# Antibody Fv substitutions against a bacterial RidA family protein

The target is a bacterial RidA family protein, possibly represented here by a single domain. The site spans helical surface, adjoining loop and strand residues, and the C-terminal tail.

Target sequence: MAQARQVFDNLRQTLAAAGCSFGDVVKVTLFLTDVSDRSRINSVRQEHFGASRPASTLVEVSALAVPGAKVEVEAIAVMPS

Starting Fv: VH: EVQLVESGGGLVQPGGSLRLSCAASGFTLDNFAMHWVRQAPGKGLEWVGWIHPFNGKTDYADSVKGRFTISADTSKNTAYLQMNSLRAEDTAVYYCARRDIRNSYWGQGTLVTVSS VL: DIQMTQSPSSLSASVGDRVTITCRASQDILNRLAWYQQKPGKAPKLLIYSGYYKPSGVPSRFSGSGSGTDFTLTISSLQPEDFATYYCQQRGSGRWTFGQGTKVEIK

A model of the two together, with the target as the first chain:
Amino acid sequence: MAQARQVFDNLRQTLAAAGCSFGDVVKVTLFLTDVSDRSRINSVRQEHFGASRPASTLVEVSALAVPGAKVEVEAIAVMPS
Amino acid sequence: EVQLVESGGGLVQPGGSLRLSCAASGFTLDNFAMHWVRQAPGKGLEWVGWIHPFNGKTDYADSVKGRFTISADTSKNTAYLQMNSLRAEDTAVYYCARRDIRNSYWGQGTLVTVSS
Amino acid sequence: DIQMTQSPSSLSASVGDRVTITCRASQDILNRLAWYQQKPGKAPKLLIYSGYYKPSGVPSRFSGSGSGTDFTLTISSLQPEDFATYYCQQRGSGRWTFGQGTKVEIK
Repeated sequence: MAQARQVFDNLRQTLAAAGCSFGDVVKVTLFLTDVSDRSRINSVRQEHFGASRPASTLVEVSALAVPGAKVEVEAIAVMPS
Repeated sequence: EVQLVESGGGLVQPGGSLRLSCAASGFTLDNFAMHWVRQAPGKGLEWVGWIHPFNGKTDYADSVKGRFTISADTSKNTAYLQMNSLRAEDTAVYYCARRDIRNSYWGQGTLVTVSS
Repeated sequence: DIQMTQSPSSLSASVGDRVTITCRASQDILNRLAWYQQKPGKAPKLLIYSGYYKPSGVPSRFSGSGSGTDFTLTISSLQPEDFATYYCQQRGSGRWTFGQGTKVEIK
């Protein structure tokens, strides 16, 4: 849970630097080391996306590059120009 | 579940000031850019400006720049439109809207009338 | 700013008619265009985003087409509840711009 909140908070900061918010996201991909965490991670995702519904992929992977990491998130957003 | 409610509209004399509120529920304001759009009676929609509540960045239509200020109080989950030096042409229903690519979330609007 | 020109400004049609509304942008906005329906006393309701796509709950009779500068909203078989004013909106910049509106009247 703490890692999940941190990755979404980091995503918000990155989006904001580009002038974007979660409403500008068209695709999100979640990578988990343990798919049994899906429901807990989905609740954090829904808190941030607030009924926004980007195309969404969630997959289990054997490991993430940072030691001890359990979740990563990446997104594609449309920048207002 | 997502709701936006505007308030603070009313009758004001030219040169006066008024502050509008946009109370958000069903989402966290910090996570979404917020726009103000107005509609004069019998006329079309006119964009007023926007704010990114997380970092406070704003932009304004040229017709209101220097007179209107958009702000947000994330602890109250509310955005604001401060309108100063009001003119008759500012008479309109004012909507707040959440910026979304695939969705549209607008309030029901609040009427501002600028008249002697 | 990007200017949006709608045509026609008003039209009158019968239930069952095919209705077409056009919108022209002053510069290329790719597919970053939305269409809204607004009924008297109500906030605008999104019909089409990104030129083509319909949000959930929008009837199949509504469709969008076009890209770049020229866009079209089509109502394939007009219904009594489609009496409204329709607006296009460019979303190609953070500074939103709307067309002047098209009022659709049912005979």

All structures and binding effects described here are computed, and none is measured. Antibody residues carry H: for the heavy chain or L: for the light chain, and unprefixed residues belong to the target. Numbering is sequential along each chain. Each variant is built on, and compared with, the template, meaning the best design so far.

## CDR-H2, CDR-L3 and the flanks of the site

Following H:F54Y/L:G92Y, the target is predicted to be bound better than by the starting template. H:Tyr54 lies against Arg12, Gln13 and Ala16, as the phenylalanine does. In CDR-L3, L:Tyr92 still hydrogen-bonds to Ser81 through its backbone and now also rests against it, while L:Arg32 loses its bond to the Met79 backbone. Covering the tail may supply the gain, but neither substitution is tested alone. This variant becomes the template.

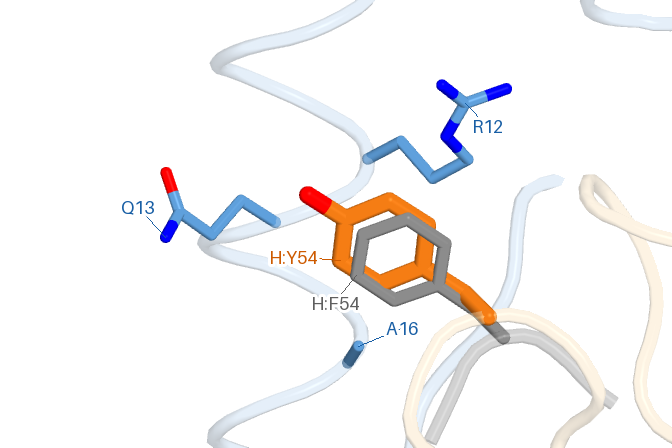
H:F54Y beside Arg12, Gln13 and Ala16, with the old side chain gray, the new one orange and target residues blue. Here and below, any dashes link polar atoms that lie close in one sampled model; some don't hold up in repeat predictions, and the text doesn't count them.

Where H:H52V/H:D100S is made, predicted affinity slips. In CDR-H2, H:His52 sits against Ala16 and Ser21 and hydrogen-bonds to the Cys20 backbone. Valine contacts Ala16 and Gly19 but has no polar group for that bond, and CDR-H1 also loses contacts with His48, Gly50 and Ser52. H:Asp100 and its replacement only graze Gly23 and Ser52, so losing the histidine is the likelier cause. The template stands.

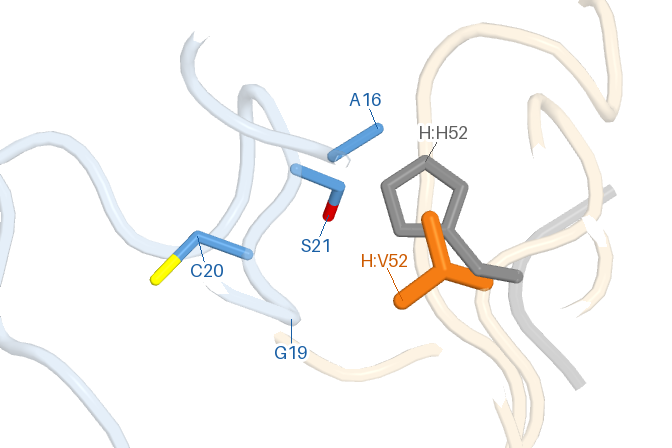
H:H52V with target Ala16, Gly19, Cys20 and Ser21.

## CDR-H3 and CDR-H1 around Gly23

The H:I101R/H:R102M form is predicted to grip the target far less tightly, and is dropped. H:Arg101 keeps the isoleucine's main-chain bond to Gly23 and its Val78 contact, but exchanges Asp24 for Val26, bringing a charge beside nonpolar valines. H:Met102 cannot reproduce the arginine's hydrogen bond to the Arg53 backbone. Either change could be costly.

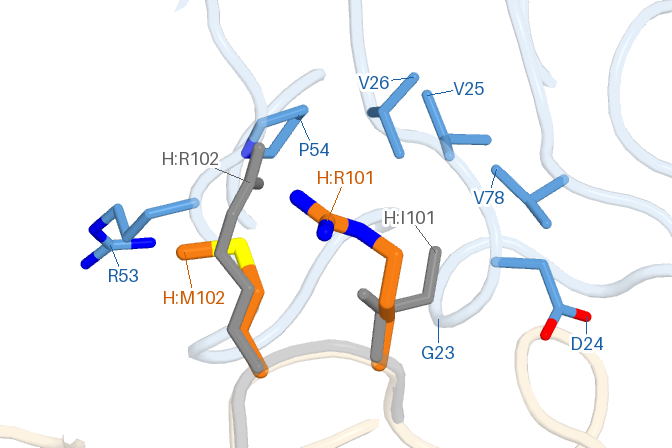
H:I101R/H:R102M among target Gly23, Asp24, Val26, Arg53 and Val78.

Following H:F32Q/H:Y54K/H:D100Y, the target is expected to be bound far worse than by the template, which is kept. The variant cannot be placed reliably, so its contacts are unknown. In the template, H:Phe32 nestles among Phe22, Gly23, Phe49, Gly50 and Ser52, and H:Tyr54 covers the Arg12 helix. Losing both rings, bringing lysine near Arg12 and enlarging the marginal H:Asp100 are all plausible liabilities.

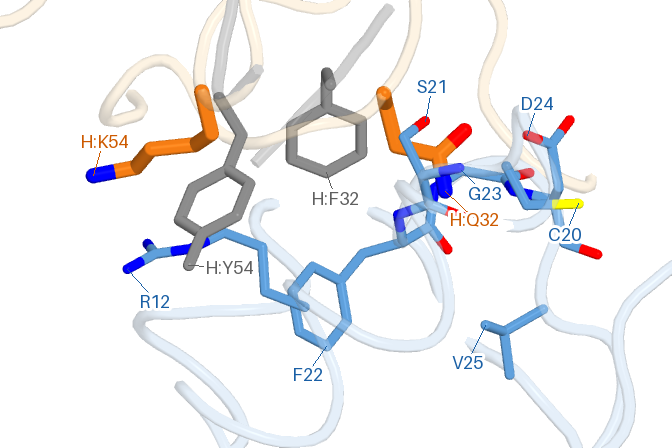
H:F32Q/H:Y54K laid onto the template's pose, near target Arg12 and Cys20 through Val25.

Where H:F27S/H:R102A is made, computed affinity falls steeply, with no dependable binding geometry. Alanine removes the side chain that bonds to the Arg53 backbone. H:Phe27 only brushes Gly50, but an aromatic residue here often supports the fold of CDR-H1, so serine may do indirect harm. Neither substitution is kept.

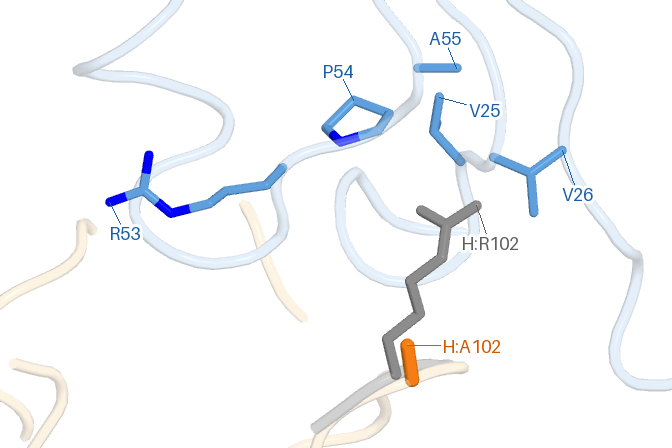
H:R102A near target Val25, Val26, Arg53, Pro54 and Ala55.

## The Arg12 helix and the C-terminal tail

The H:W50S/H:N55L/L:Y92H form grips far less tightly in the prediction and is set aside. H:Leu55 trades a hydrogen bond to the Ala16 backbone for nonpolar contact, and H:Ser50 loses the tryptophan's faint touch on Gly19. L:His92 adds hydrogen bonding to Ser81, and bonds to Gln13 and Met79 appear elsewhere. However, H:Ala33 loses its backbone bond to Ser21, and H:Phe32 parts from Gly50 and Ser52. New bonds at the rim apparently cannot offset a disturbed center.

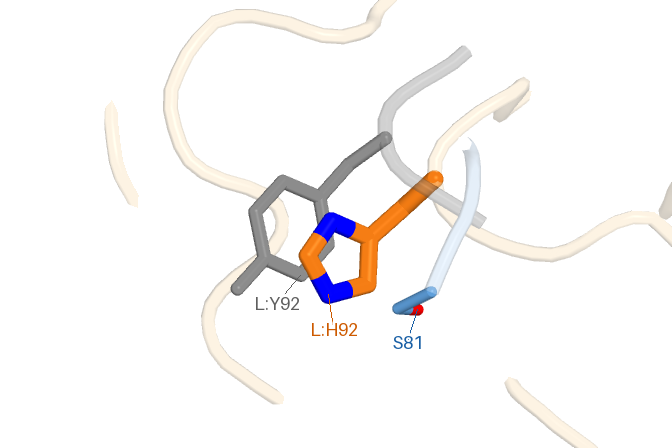
L:Y92H next to target Ser81.

Following H:D30A/H:N31V, predicted binding is far worse than the template's, and the complex has no trustworthy arrangement. H:Asp30 scarcely reaches Arg12. H:Asn31, by contrast, hydrogen-bonds to Arg12 and the His48 backbone, pairs main chains with Phe22, and fits against Phe22 and His48. Valine has no side-chain donor or acceptor, making it the stronger suspect. The template stays.

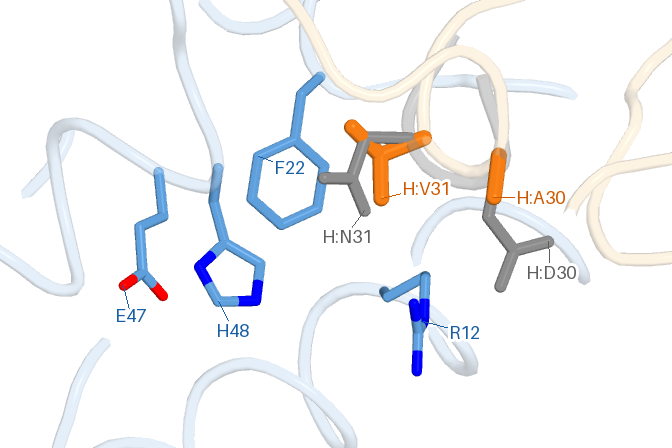
H:D30A/H:N31V with target Arg12, Phe22, Glu47 and His48.

## CDR-H3 and the Gly50 loop

Where H:R102W/L:Y92L is made, modelled affinity slips, so the pair is discarded. H:Trp102 replaces the bond to the Arg53 backbone with one to the Val25 backbone and spreads over Val26, Ser52, Arg53 and Pro54. L:Leu92 still bonds to Ser81 through its backbone but lacks the tyrosine's close packing. The lost arginine or tyrosine may outweigh the added surface, though the contacts do not settle it.

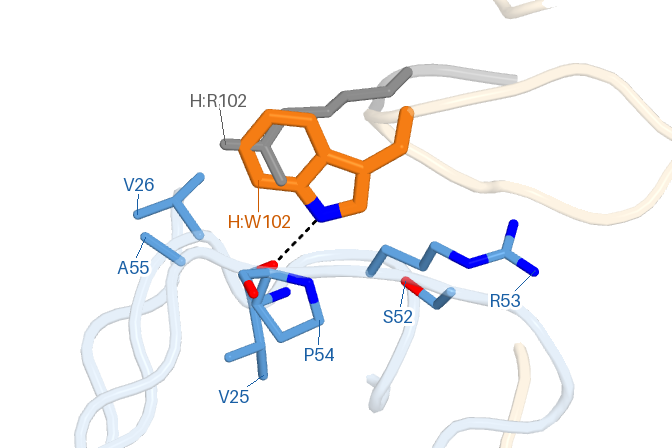
H:R102W beside target Val25, Val26 and Ser52 through Ala55.

The H:R98V/H:I101E form is expected to hold the target far less tightly, and its placement is uncertain. Glutamate would put a negative charge where isoleucine meets Asp24 and Val78, probably a poor match for both. H:Arg98 only skims Phe49, Ala51 and Ser52 in this template, but may help shape the base of CDR-H3. Both original residues remain.

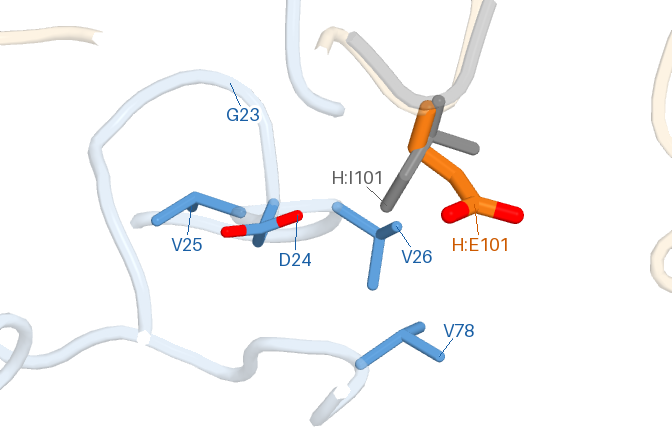
H:I101E near target Gly23 through Val26 and Val78.

Following H:F27V/H:Y105M, the target is predicted to be bound worse than by the template. The slight contacts of H:Phe27 with Gly50 and H:Tyr105 with Ala51 disappear, and H:Phe32 also loses Gly50. H:Asp100 gains a bond to Ser52, and H:Arg102 one to the Val25 backbone. These mixed changes give no clear explanation, although the rings may brace the loops. The variant is not retained.

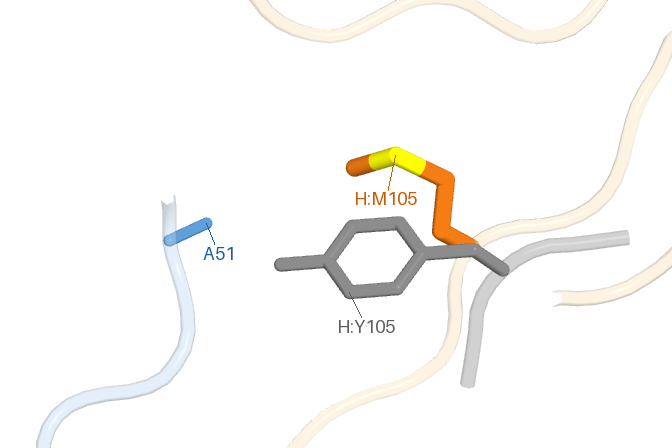
H:Y105M beside target Ala51.

Where H:F32H/H:I101L/H:N103F is made, predicted affinity drops sharply, leaving the template in place. H:His32 bonds to the Phe49 backbone, but of the phenylalanine's broad packing only Phe22 remains. H:Leu101 reproduces the isoleucine's contacts, while H:Phe103 leans on Ser52 and Arg53 where asparagine merely nears Ala51. The smaller, more polar ring of H:His32 is the likeliest cost.

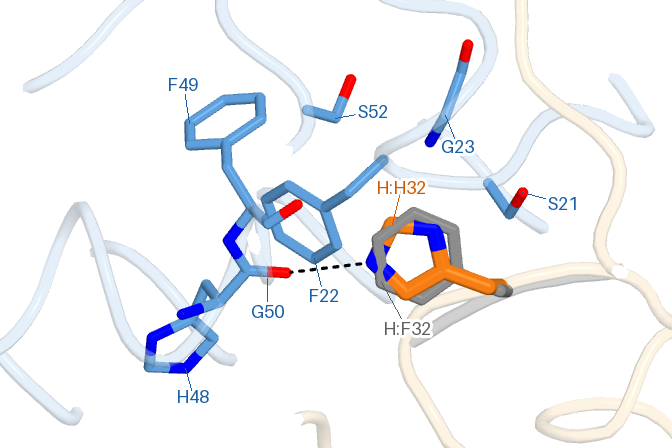
H:F32H among target Ser21 through Gly23, His48 through Gly50, and Ser52.

## The rim of the interface

The H:Y54S/L:Y92D form is computed to grip less tightly and is dropped. H:Ser54 still meets Arg12 but is too short to cover Gln13 and Ala16. L:Asp92 exchanges packing against Ser81 for more hydrogen bonding, and H:Phe32 loses Ser52. Aromatic coverage seems more useful at these edges than small polar groups.

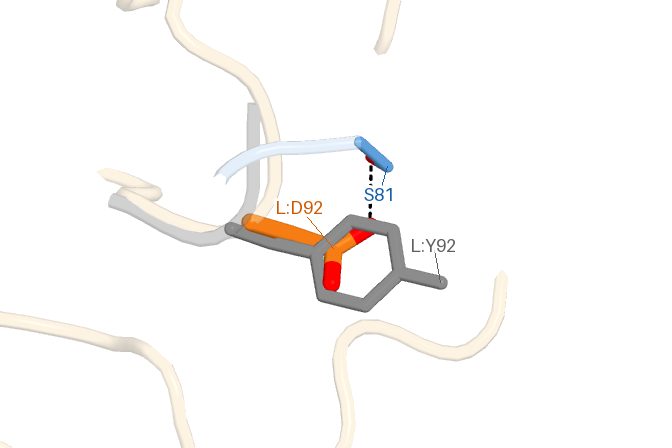
L:Y92D next to target Ser81.

Following H:F27D/H:T28E/H:H52D, binding is expected to be far worse than the template's, and no reliable complex emerges. H:Phe27 and H:Thr28 lie just within reach of Gly50 and Glu47 respectively, so the new acids may be repelled by Glu47. Aspartate also cannot donate a hydrogen bond to the Cys20 backbone as histidine can. None is carried forward.

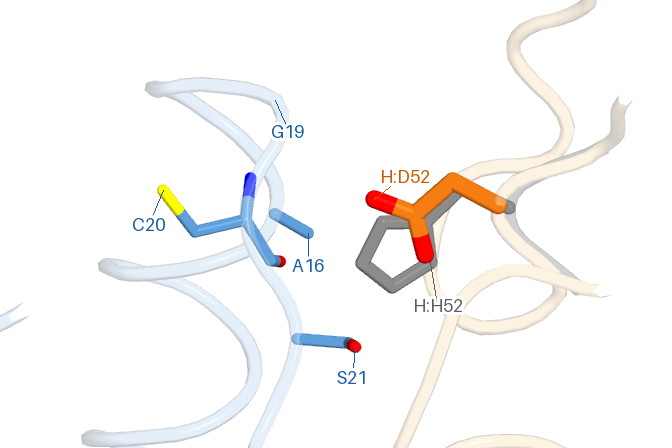
H:H52D laid onto the template's pose, with target Ala16, Gly19, Cys20 and Ser21.

Where H:R98Y/L:G94D is made, computed affinity declines. H:Tyr98 loses the arginine's light contact with Phe49, Ala51 and Ser52, while L:Asp94, like glycine, hardly engages Pro80. H:Asp100 gains contacts with Gly23 and Ser52, but H:Phe32 loses Gly50, H:Ala33 its Ser21 bond and H:His52 its Ala16 contact. This suggests an unfavorable shift across the heavy-chain loops. The template is unchanged.

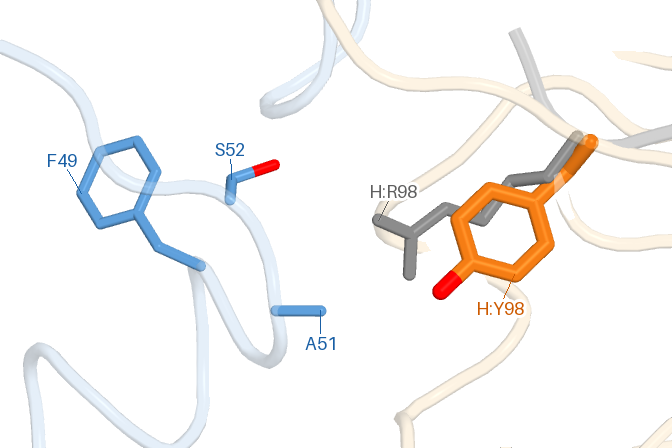
H:R98Y near target Phe49, Ala51 and Ser52.

The H:F27N/L:Y92D form is predicted to grip far less tightly, with no credible placement, and is rejected. It removes the rings beside Gly50 and Ser81. Since L:Y92D also occurs in a variant with a milder loss, suspicion falls on H:F27N and weakened support for CDR-H1.

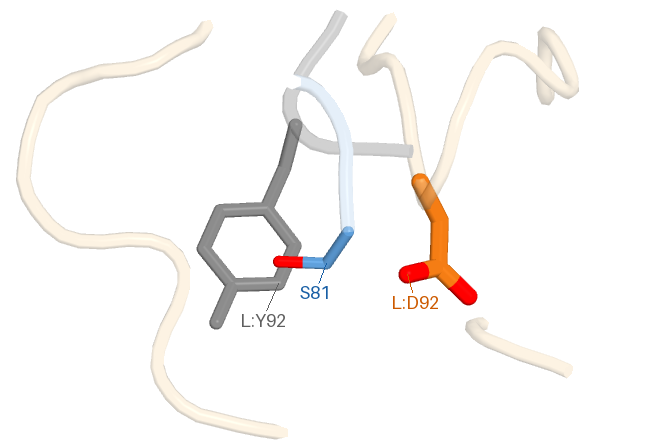
L:Y92D laid onto the template's pose beside target Ser81.

## Heavy-chain contacts from Arg12 to Val26

Following H:A33I/H:M34I/H:I101M, the target is predicted to be bound better than by the template. H:Ile33 keeps the backbone bond to Ser21 and adds packing against Cys20 and Ser21. The longer, flexible H:Met101 retains Gly23, Asp24 and Val78 and reaches Val26 without bringing a charge. Neither H:Met34 nor H:Ile34 makes lasting target contact, and H:Asn55 loses its bond to Ala16. Fuller nonpolar packing probably explains the gain, though individual contributions are unresolved. This variant becomes the template.

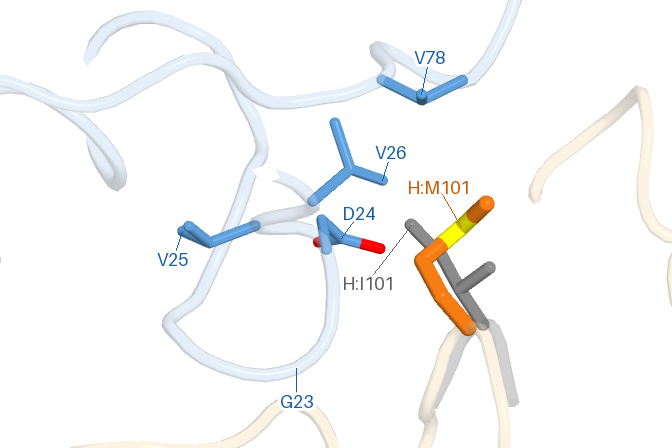
H:I101M with target Gly23 through Val26 and Val78.

Where H:D30I/H:H52N is made, predicted affinity climbs. H:Ile30 settles against Arg12, which aspartate only grazes, and H:Asn31 gains a bond to the Glu47 backbone. H:Asn52 gives up the histidine's Cys20 bond and only brushes Ala16 and Cys20. That bond is therefore dispensable here, and may not explain the earlier H:H52V/H:D100S loss. A closer CDR-H1 fit is a plausible, unisolated cause of the gain. Both substitutions are kept.

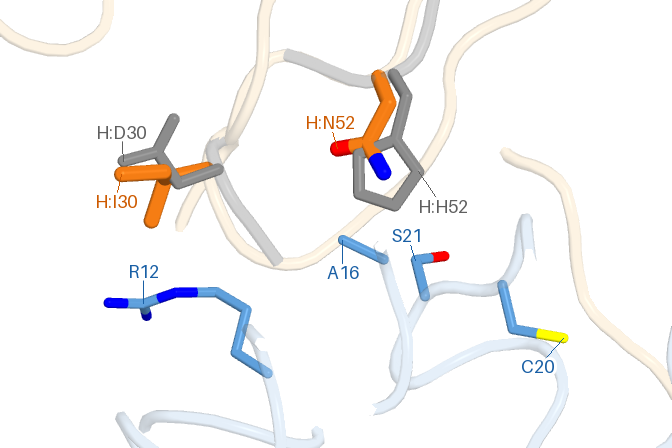
H:D30I/H:H52N beside target Arg12, Ala16, Cys20 and Ser21.

## The whole interface

The best design combines H:D30I/H:A33I/H:M34I/H:H52N/H:F54Y/H:I101M/L:G92Y. It is predicted to bind far better than the starting Fv, with a confidently modelled interface.

Final Fv: VH: EVQLVESGGGLVQPGGSLRLSCAASGFTLINFIIHWVRQAPGKGLEWVGWINPYNGKTDYADSVKGRFTISADTSKNTAYLQMNSLRAEDTAVYYCARRDMRNSYWGQGTLVTVSS VL: DIQMTQSPSSLSASVGDRVTITCRASQDILNRLAWYQQKPGKAPKLLIYSGYYKPSGVPSRFSGSGSGTDFTLTISSLQPEDFATYYCQQRYSGRWTFGQGTKVEIK

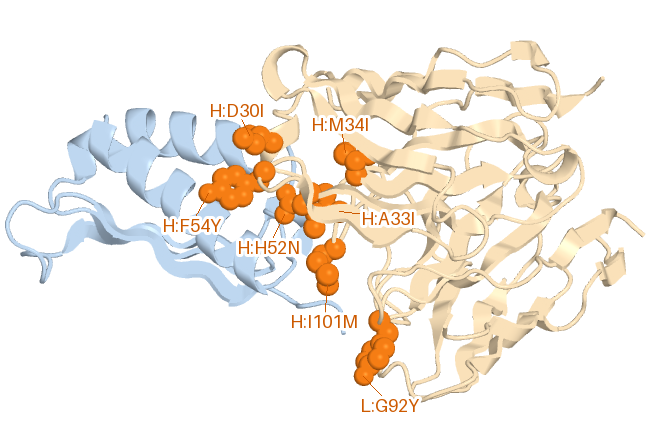
The final complex, with the target pale blue, the binder pale orange and side chains that differ from the start as orange spheres.

The predictions favor a binder that hydrogen-bonds along the target's Gly19 to Asp24 stretch and surrounds it with nonpolar packing. The center is carried by the amide of H:Asn31, the ring of H:Phe32, and uncharged, hydrophobic H:Ile33 and H:Met101. H:Arg98 and H:Arg102 bond to the target's backbone, as does H:Arg99, which also forms a salt bridge with Asp24 and is never varied. At the edges, the favored combination has H:Ile30 and aromatic H:Tyr54 on the Arg12 helix, with L:Tyr92 against Ser81.

The predictions disfavor either charge at H:101, polar replacements for H:Phe32, clustered acids in CDR-H1 and CDR-H2, and removal of H:Asn31, H:Arg98 or H:Arg102. They also argue for keeping H:Phe27 despite its slight contact, since every variant lacking it fares worse. Because substitutions always come in groups, these preferences are firmer for the combinations than for any single residue.